Researcher: The target is bacterial large ribosomal subunit protein uL22: MSEKVRALHKNSNISPQKAGLMADAIRGLNVDRAIAVLALSPTKSARLYEKVLKSAIANAEQNHGLDVDALFVSEAKADAGMTLKRFRPKGMGRMRKRFHRHSHLTVSVSERG

The starting antibody Fv is: VH: QVQLQESGPGLVKPSETLSLTCTVSGFSVNRASWHWVRQAPGKGLEWLGVIHHRGRTDYNTPFTSRLTISVDTSKNQFSLKLSSVTAADTAVYYCAREHIKLLDHWGQGTLVTVSS VL: EIVLTQSPDFQSVTPKEKVTITCRASQSVEVFLHWYQQKPDQSPKLLIKHARVLVSGIPSRFSGSGSGTDFTLTINSLEAEDAATYYCQQDNNLPWTFGQGTKLEIK

In silico complex, binder last:
Amino acid sequence: MSEKVRALHKNSNISPQKAGLMADAIRGLNVDRAIAVLALSPTKSARLYEKVLKSAIANAEQNHGLDVDALFVSEAKADAGMTLKRFRPKGMGRMRKRFHRHSHLTVSVSERG
Amino acid sequence: QVQLQESGPGLVKPSETLSLTCTVSGFSVNRASWHWVRQAPGKGLEWLGVIHHRGRTDYNTPFTSRLTISVDTSKNQFSLKLSSVTAADTAVYYCAREHIKLLDHWGQGTLVTVSS
Amino acid sequence: EIVLTQSPDFQSVTPKEKVTITCRASQSVEVFLHWYQQKPDQSPKLLIKHARVLVSGIPSRFSGSGSGTDFTLTINSLEAEDAATYYCQQDNNLPWTFGQGTKLEIK
Repeated sequence: MSEKVRALHKNSNISPQKAGLMADAIRGLNVDRAIAVLALSPTKSARLYEKVLKSAIANAEQNHGLDVDALFVSEAKADAGMTLKRFRPKGMGRMRKRFHRHSHLTVSVSERG
Repeated sequence: QVQLQESGPGLVKPSETLSLTCTVSGFSVNRASWHWVRQAPGKGLEWLGVIHHRGRTDYNTPFTSRLTISVDTSKNQFSLKLSSVTAADTAVYYCAREHIKLLDHWGQGTLVTVSS
Repeated sequence: EIVLTQSPDFQSVTPKEKVTITCRASQSVEVFLHWYQQKPDQSPKLLIKHARVLVSGIPSRFSGSGSGTDFTLTINSLEAEDAATYYCQQDNNLPWTFGQGTKLEIK
């Protein structure tokens, strides 16, 4: 069983649905390919997952002594985090309820056998 | 901060073996892939080969019979041996660290001249 | 083996001008094309990774574009310190290969 090295970024300011699409795009890729996908994507999700992926790679390299040339994204997911309720003026004295959803972003890397 | 320094003889006779050592400081040699790249006078860069984190090597095709790259973890060094040299092997030799397929740190380079 | 062909081989340019250097690969390297700068008496320095991503600490006047087989390095307003030789390099396939280099001089 290959060792998983995990990075977690709690309560990122992105909805789980949007983050999940980016997680799907990088899952299973070698880390050099995943980095390229994230770097070329213009989305906020990509910027957030770039940070999480780089943390996982650094942890694997520095703390676990893994061969970064053999790493792939063994886990990528977005779980629902906190939700903030906001009220915005809607004009003419009315208020509108808004929800600001957050996500826990997880990326794990492992060596291929 | 990662630093790489090449060392070895600056003059090698034809048909002998060119031997260079790259001393790594600020980073463990067993935690990255390490490359040798050379540049003949007035010419471009030529990739020679790599030794990977766990000791596997890949060499550029013209060098597969003459080139050996190895690691000495006790000295935090990696080395190059190129056998049967000719004048065509005269070049500046660089060592470099690979981080995620990128050569992000290079040594200063050392000139090796192959001459009688 | 993937051959990288740069153009031009040499260019003499005036400060503040825009400079464009091209790199053509003999087969697709996707986005796994990187640009290096080598000043006289120095080792190469990575400028741009993955065709388009500027390396931290590199001035924003440098930019890259392209994918597949055709790539471009641009210097939007040349500074005197940019006089150097520029190389493209691919890591999509072994062996890793470099372009032949483009030398920029200041008029």

Modeller: All structures and binding effects here are computed rather than measured, so experiments might show something different.

Researcher: Numbering each chain sequentially, the first mutant combines heavy K101G with light E30D. The lysine rests against target D32, and the glutamate forms a salt bridge with target R33. What happens?

Modeller: Predicted binding is greatly reduced, and no reliable bound structure emerges. Removing one side chain and shortening the other may weaken both contacts, but their effects cannot be separated.

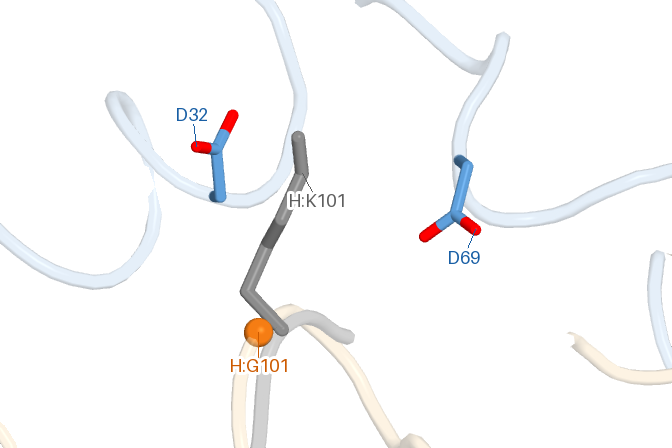
Heavy K101G overlaid on the earlier pose, with the old side chain gray, the new residue orange, and target D32 and D69 blue. Only one of the repeated predictions is pictured each time, with dashes for its possible hydrogen bonds; some don't hold up in repeat predictions, and the text doesn't count them.

Researcher: Heavy I100, in CDR-H3, nestles against target D32, I35 and I57. What does I100M do?

Modeller: It is expected to reduce affinity. The binding geometry becomes uncertain; perhaps this largely hydrophobic patch suits branched isoleucine better than long, flexible methionine.

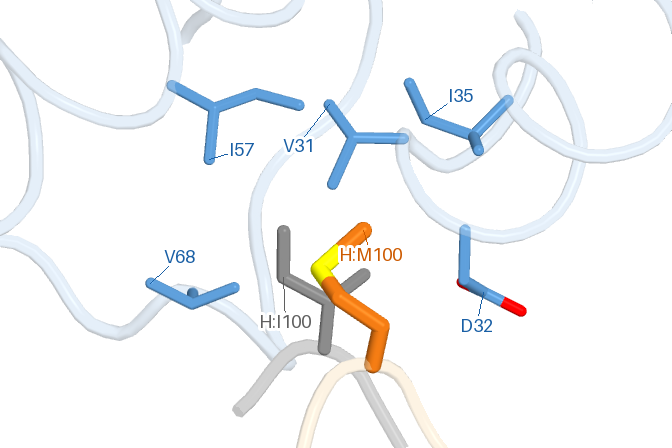
Heavy I100M with target V31, D32, I35, I57 and V68.

Researcher: And heavy R54Y, replacing a CDR-H2 arginine that pairs with target E111?

Modeller: Predicted binding is reduced, with no dependable placement of the antibody. The bulky ring may fit poorly here, though there are no contacts to confirm that.

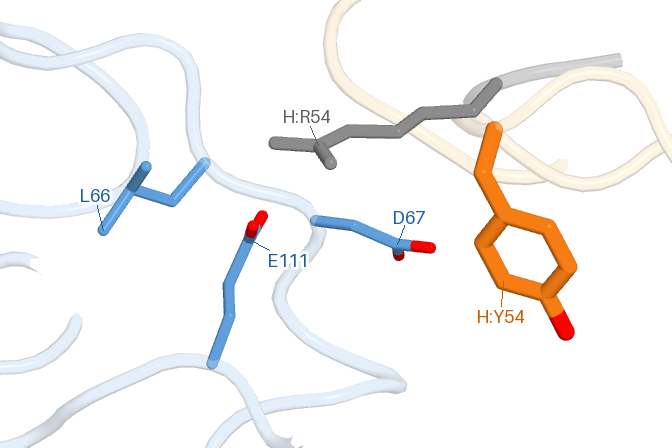
Heavy R54Y overlaid on the earlier pose, with target L66, D67 and E111.

Researcher: Light F32, in CDR-L1, lies against R33 and A36 on a target helix. How does F32W fare?

Modeller: This substitution is expected to reduce affinity, and it leaves the pose unresolved. Tryptophan may be too large for the space against the helix.

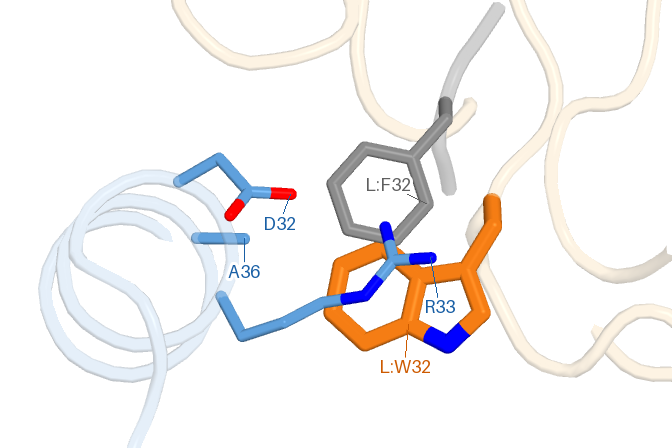
Light F32W with target D32, R33 and A36.

Researcher: Heavy E98, in CDR-H3, holds a negative charge near target D69. What about E98S?

Modeller: Predicted binding is improved, making this the current lead. Serine hydrogen-bonds to target D69, as does the backbone of heavy K101. Exchanging charge repulsion for a small hydrogen-bond donor probably explains the gain.

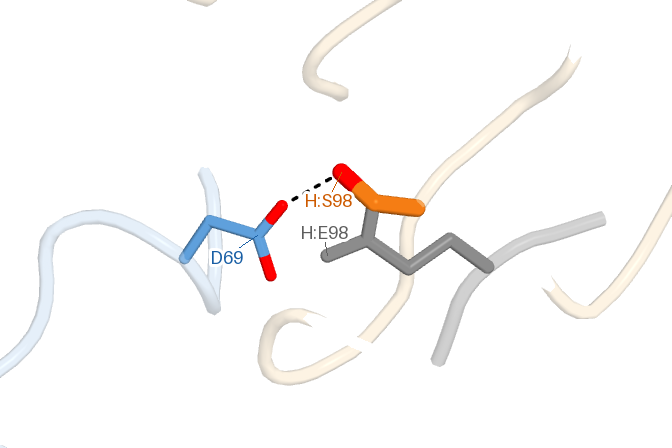
Heavy E98S with target D69.

Researcher: Next is heavy H53Y/light D91N. The CDR-H2 histidine contacts target D67, including through a backbone hydrogen bond, while the CDR-L3 aspartate sits near the similarly charged target D32.

Modeller: The pair is expected to enhance affinity, and both join the current lead. Tyrosine lies against target D67 and E111 and hydrogen-bonds to the latter, while asparagine makes no lasting contact. Heavy S33 also gains a backbone hydrogen bond with target D67. New contacts, reduced repulsion or both could be responsible.

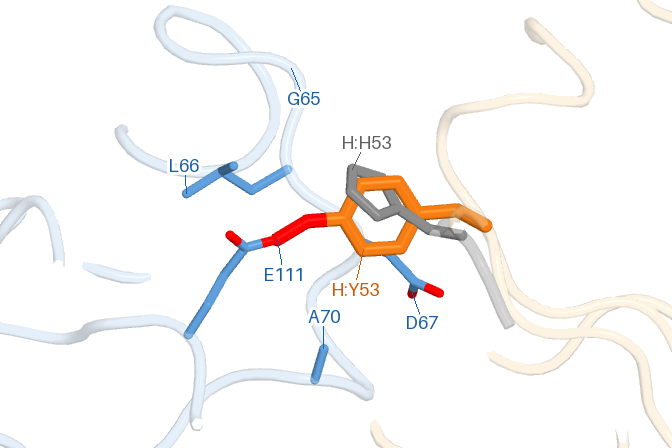
Heavy H53Y with target G65, L66, D67, A70 and E111.

Researcher: What if heavy S98R replaces the serine bonded to target D69?

Modeller: Predicted binding is reduced. Arginine forms a salt bridge with D69, but heavy S33 loses its hydrogen bonds to target D67, and heavy Y53 its bond to target E111. The extra bulk seems to displace neighbouring loops.

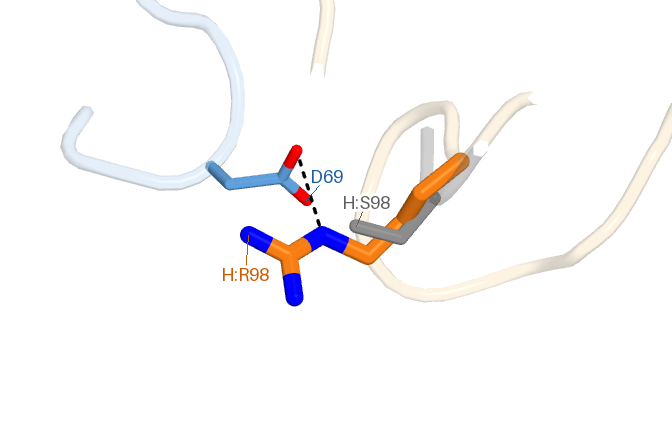
Heavy S98R with target D69.

Researcher: Consider heavy K101I/light N92E. The lysine now touches target D69 and forms a salt bridge with target D32; the CDR-L3 asparagine hydrogen-bonds to target R33.

Modeller: Together they are expected to reduce affinity. Glutamate gains a salt bridge to target R33, while isoleucine keeps the packing but cannot pair with D32. Heavy Y53 also loses its bond to target E111. Losing the positive charge may outweigh the gain, though neither substitution is isolated.

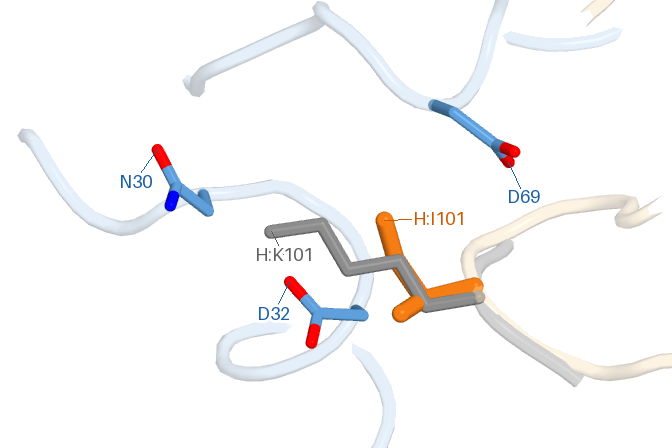
Heavy K101I with target N30, D32 and D69.

Researcher: How about heavy R54N/light V31T? The arginine pairs with target E111, and the CDR-L1 valine leans on target L40.

Modeller: Predicted binding is improved, so the current lead takes both. Threonine still meets L40, asparagine has no consistent partner, and heavy Y53 shifts its hydrogen bond from target E111 to the R112 backbone. The salt bridge appears dispensable, but these contacts do not clearly explain the gain.

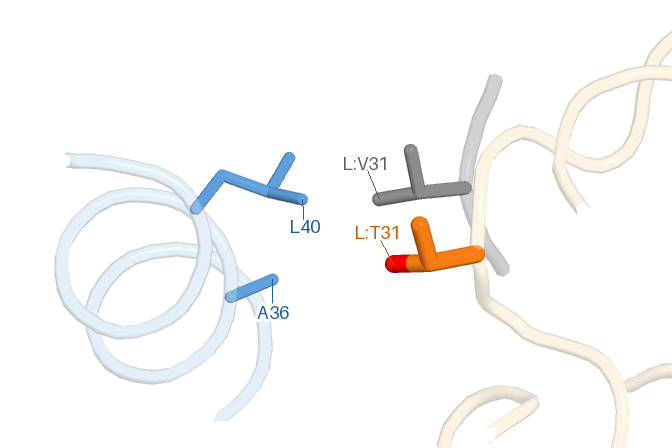
Light V31T with target A36 and L40.

Researcher: Heavy A32H/K101Y changes a CDR-H1 alanine that grazes target D67, plus the lysine engaging target D32 and D69. What follows?

Modeller: Predicted binding is sharply reduced, without a trustworthy pose. Either ring could crowd the interface, and lost charge pairing would fit the other heavy K101 mutants, although each includes a second substitution.

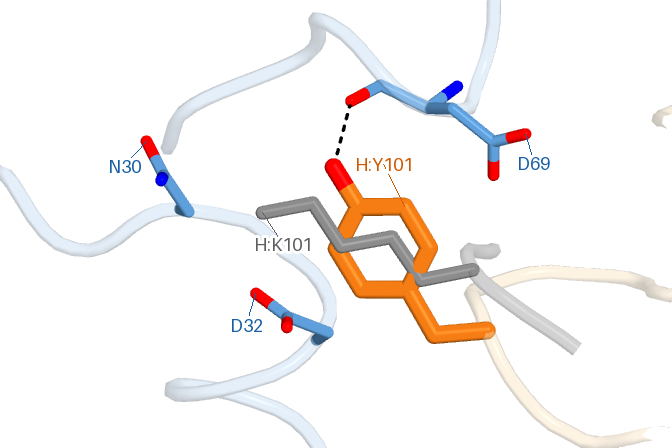
Heavy K101Y with target N30, D32 and D69.

Researcher: Heavy H99, in CDR-H3, hydrogen-bonds to target E61 and rests on V68. What is the effect of H99N?

Modeller: It is expected to reduce affinity substantially. Asparagine only brushes target V68 and D69, and heavy K101 loses its packing against D69. Histidine probably supplies reach and surface that the smaller amide lacks.

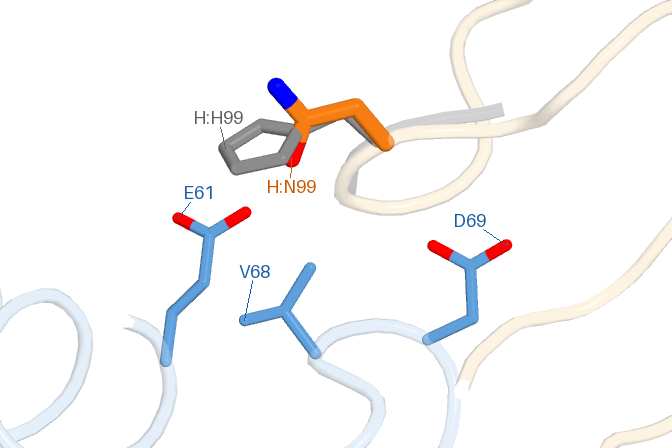
Heavy H99N with target E61, V68 and D69.

Researcher: In CDR-H1, heavy F27 lightly touches target E61, and heavy R31 lies against target G65, bonding to its backbone. What about F27G/R31K?

Modeller: Here predicted binding is greatly reduced. Glycine has no stable contact, lysine only skims target E61 and Q62, and heavy S33 switches its hydrogen bonding from target D67 to D69. The cause could be the lost arginine contact, a loop loosened by glycine, or both.

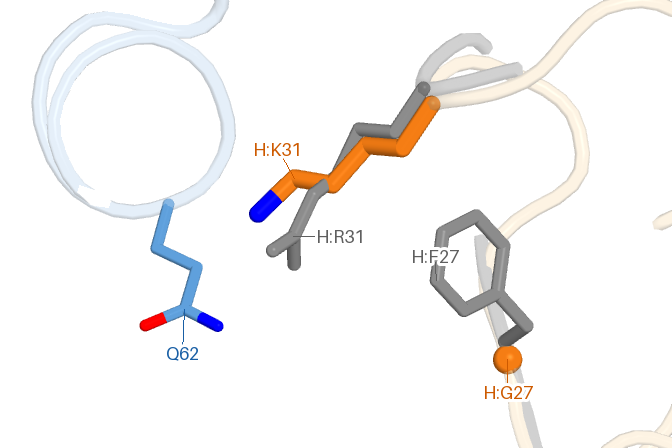
Heavy F27G/R31K near target Q62, with the earlier binder overlaid on the new pose.

Researcher: Heavy Y53 now contacts target D67, A70 and E111 and bonds to the R112 backbone. How does Y53S compare?

Modeller: Predicted binding is improved, and this mutant becomes the current lead. Serine sits against target D67 and hydrogen-bonds to it, although heavy S33 loses its backbone bond there. A compact donor aimed at that aspartate seems more useful than the ring's broader contact.

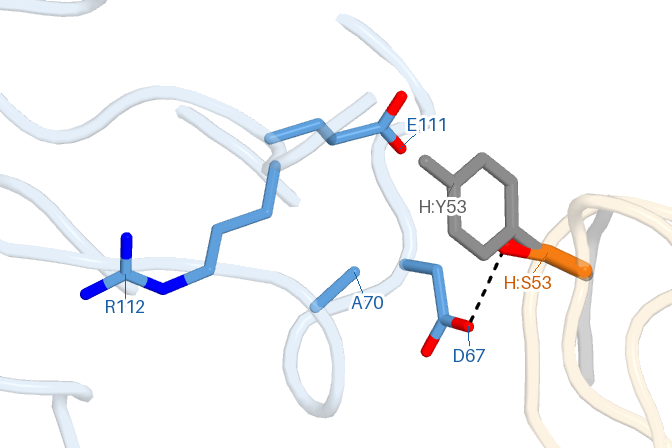
Heavy Y53S with target D67, A70, E111 and R112.

Researcher: On this background, what does heavy S98R do? The serine still bonds to target D69.

Modeller: It is expected to reduce affinity markedly. The salt bridge to D69 forms again, but heavy S33 and K101 lose their packing on that residue, and light F32 pulls away from target D32. Despite some new contacts elsewhere, arginine again appears too bulky.

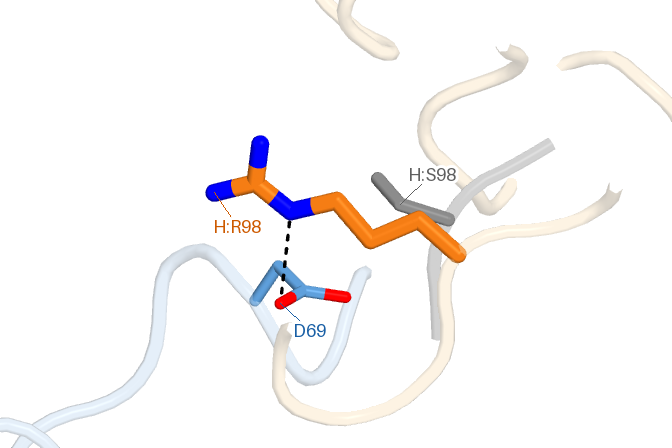
Heavy S98R beside target D69.

Researcher: And heavy R56E, at a CDR-H2 position with no persistent target contact?

Modeller: Predicted binding is essentially unchanged, so the current lead keeps arginine. Glutamate finds no regular partner either, which probably explains why reversing the charge matters little.

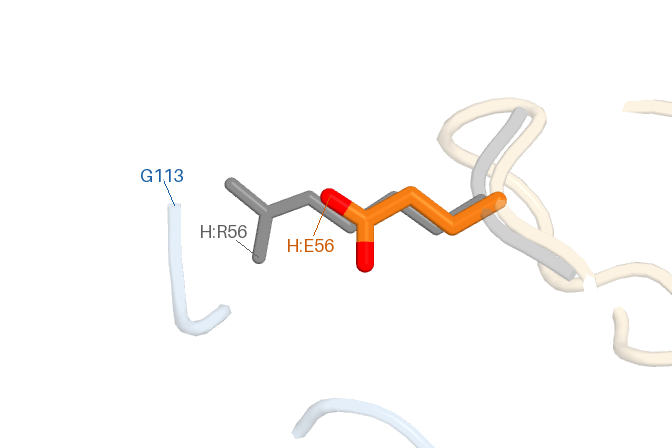
Heavy R56E with target G113.

Researcher: Which design comes out best overall?

Modeller: The one carrying heavy H53S/R54N/E98S and light V31T/D91N. Its predicted binding is greatly improved over the start, and its interface is modelled with confidence.

Its sequence is: VH: QVQLQESGPGLVKPSETLSLTCTVSGFSVNRASWHWVRQAPGKGLEWLGVIHSNGRTDYNTPFTSRLTISVDTSKNQFSLKLSSVTAADTAVYYCARSHIKLLDHWGQGTLVTVSS VL: EIVLTQSPDFQSVTPKEKVTITCRASQSVETFLHWYQQKPDQSPKLLIKHARVLVSGIPSRFSGSGSGTDFTLTINSLEAEDAATYYCQQNNNLPWTFGQGTKLEIK

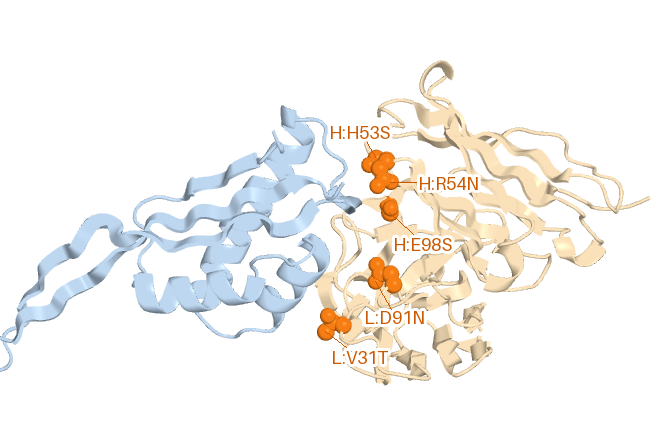
The final complex, with the target pale blue, the binder pale orange, and side chains that differ from the start as orange spheres.

Researcher: What does this target want from a binder?

Modeller: The predictions favor small, neutral hydrogen-bond donors around target D67 and D69, supplied by serines at heavy 33, 53 and 98. CDR-H3 carries much of the interface: heavy H99 reaches target E61 and V68, branched heavy I100 covers target I35 and I57, and positively charged heavy K101 pairs with target D32. Heavy R31 meets target G65, and in the final model heavy N54 bonds to the backbone of target G113.

From the light chain, they favor acidic E30 and polar N92 beside target R33, the F32 ring against target D32, R33 and A36, and a compact residue at 31 against target L40.

They argue against negative charge at heavy 98 and possibly light 91, arginine at heavy 98, tyrosine at heavy 54 and tryptophan at light 32. Heavy 99 to 101 look best left intact, and an added salt bridge is not expected to help when it disrupts the surrounding contacts.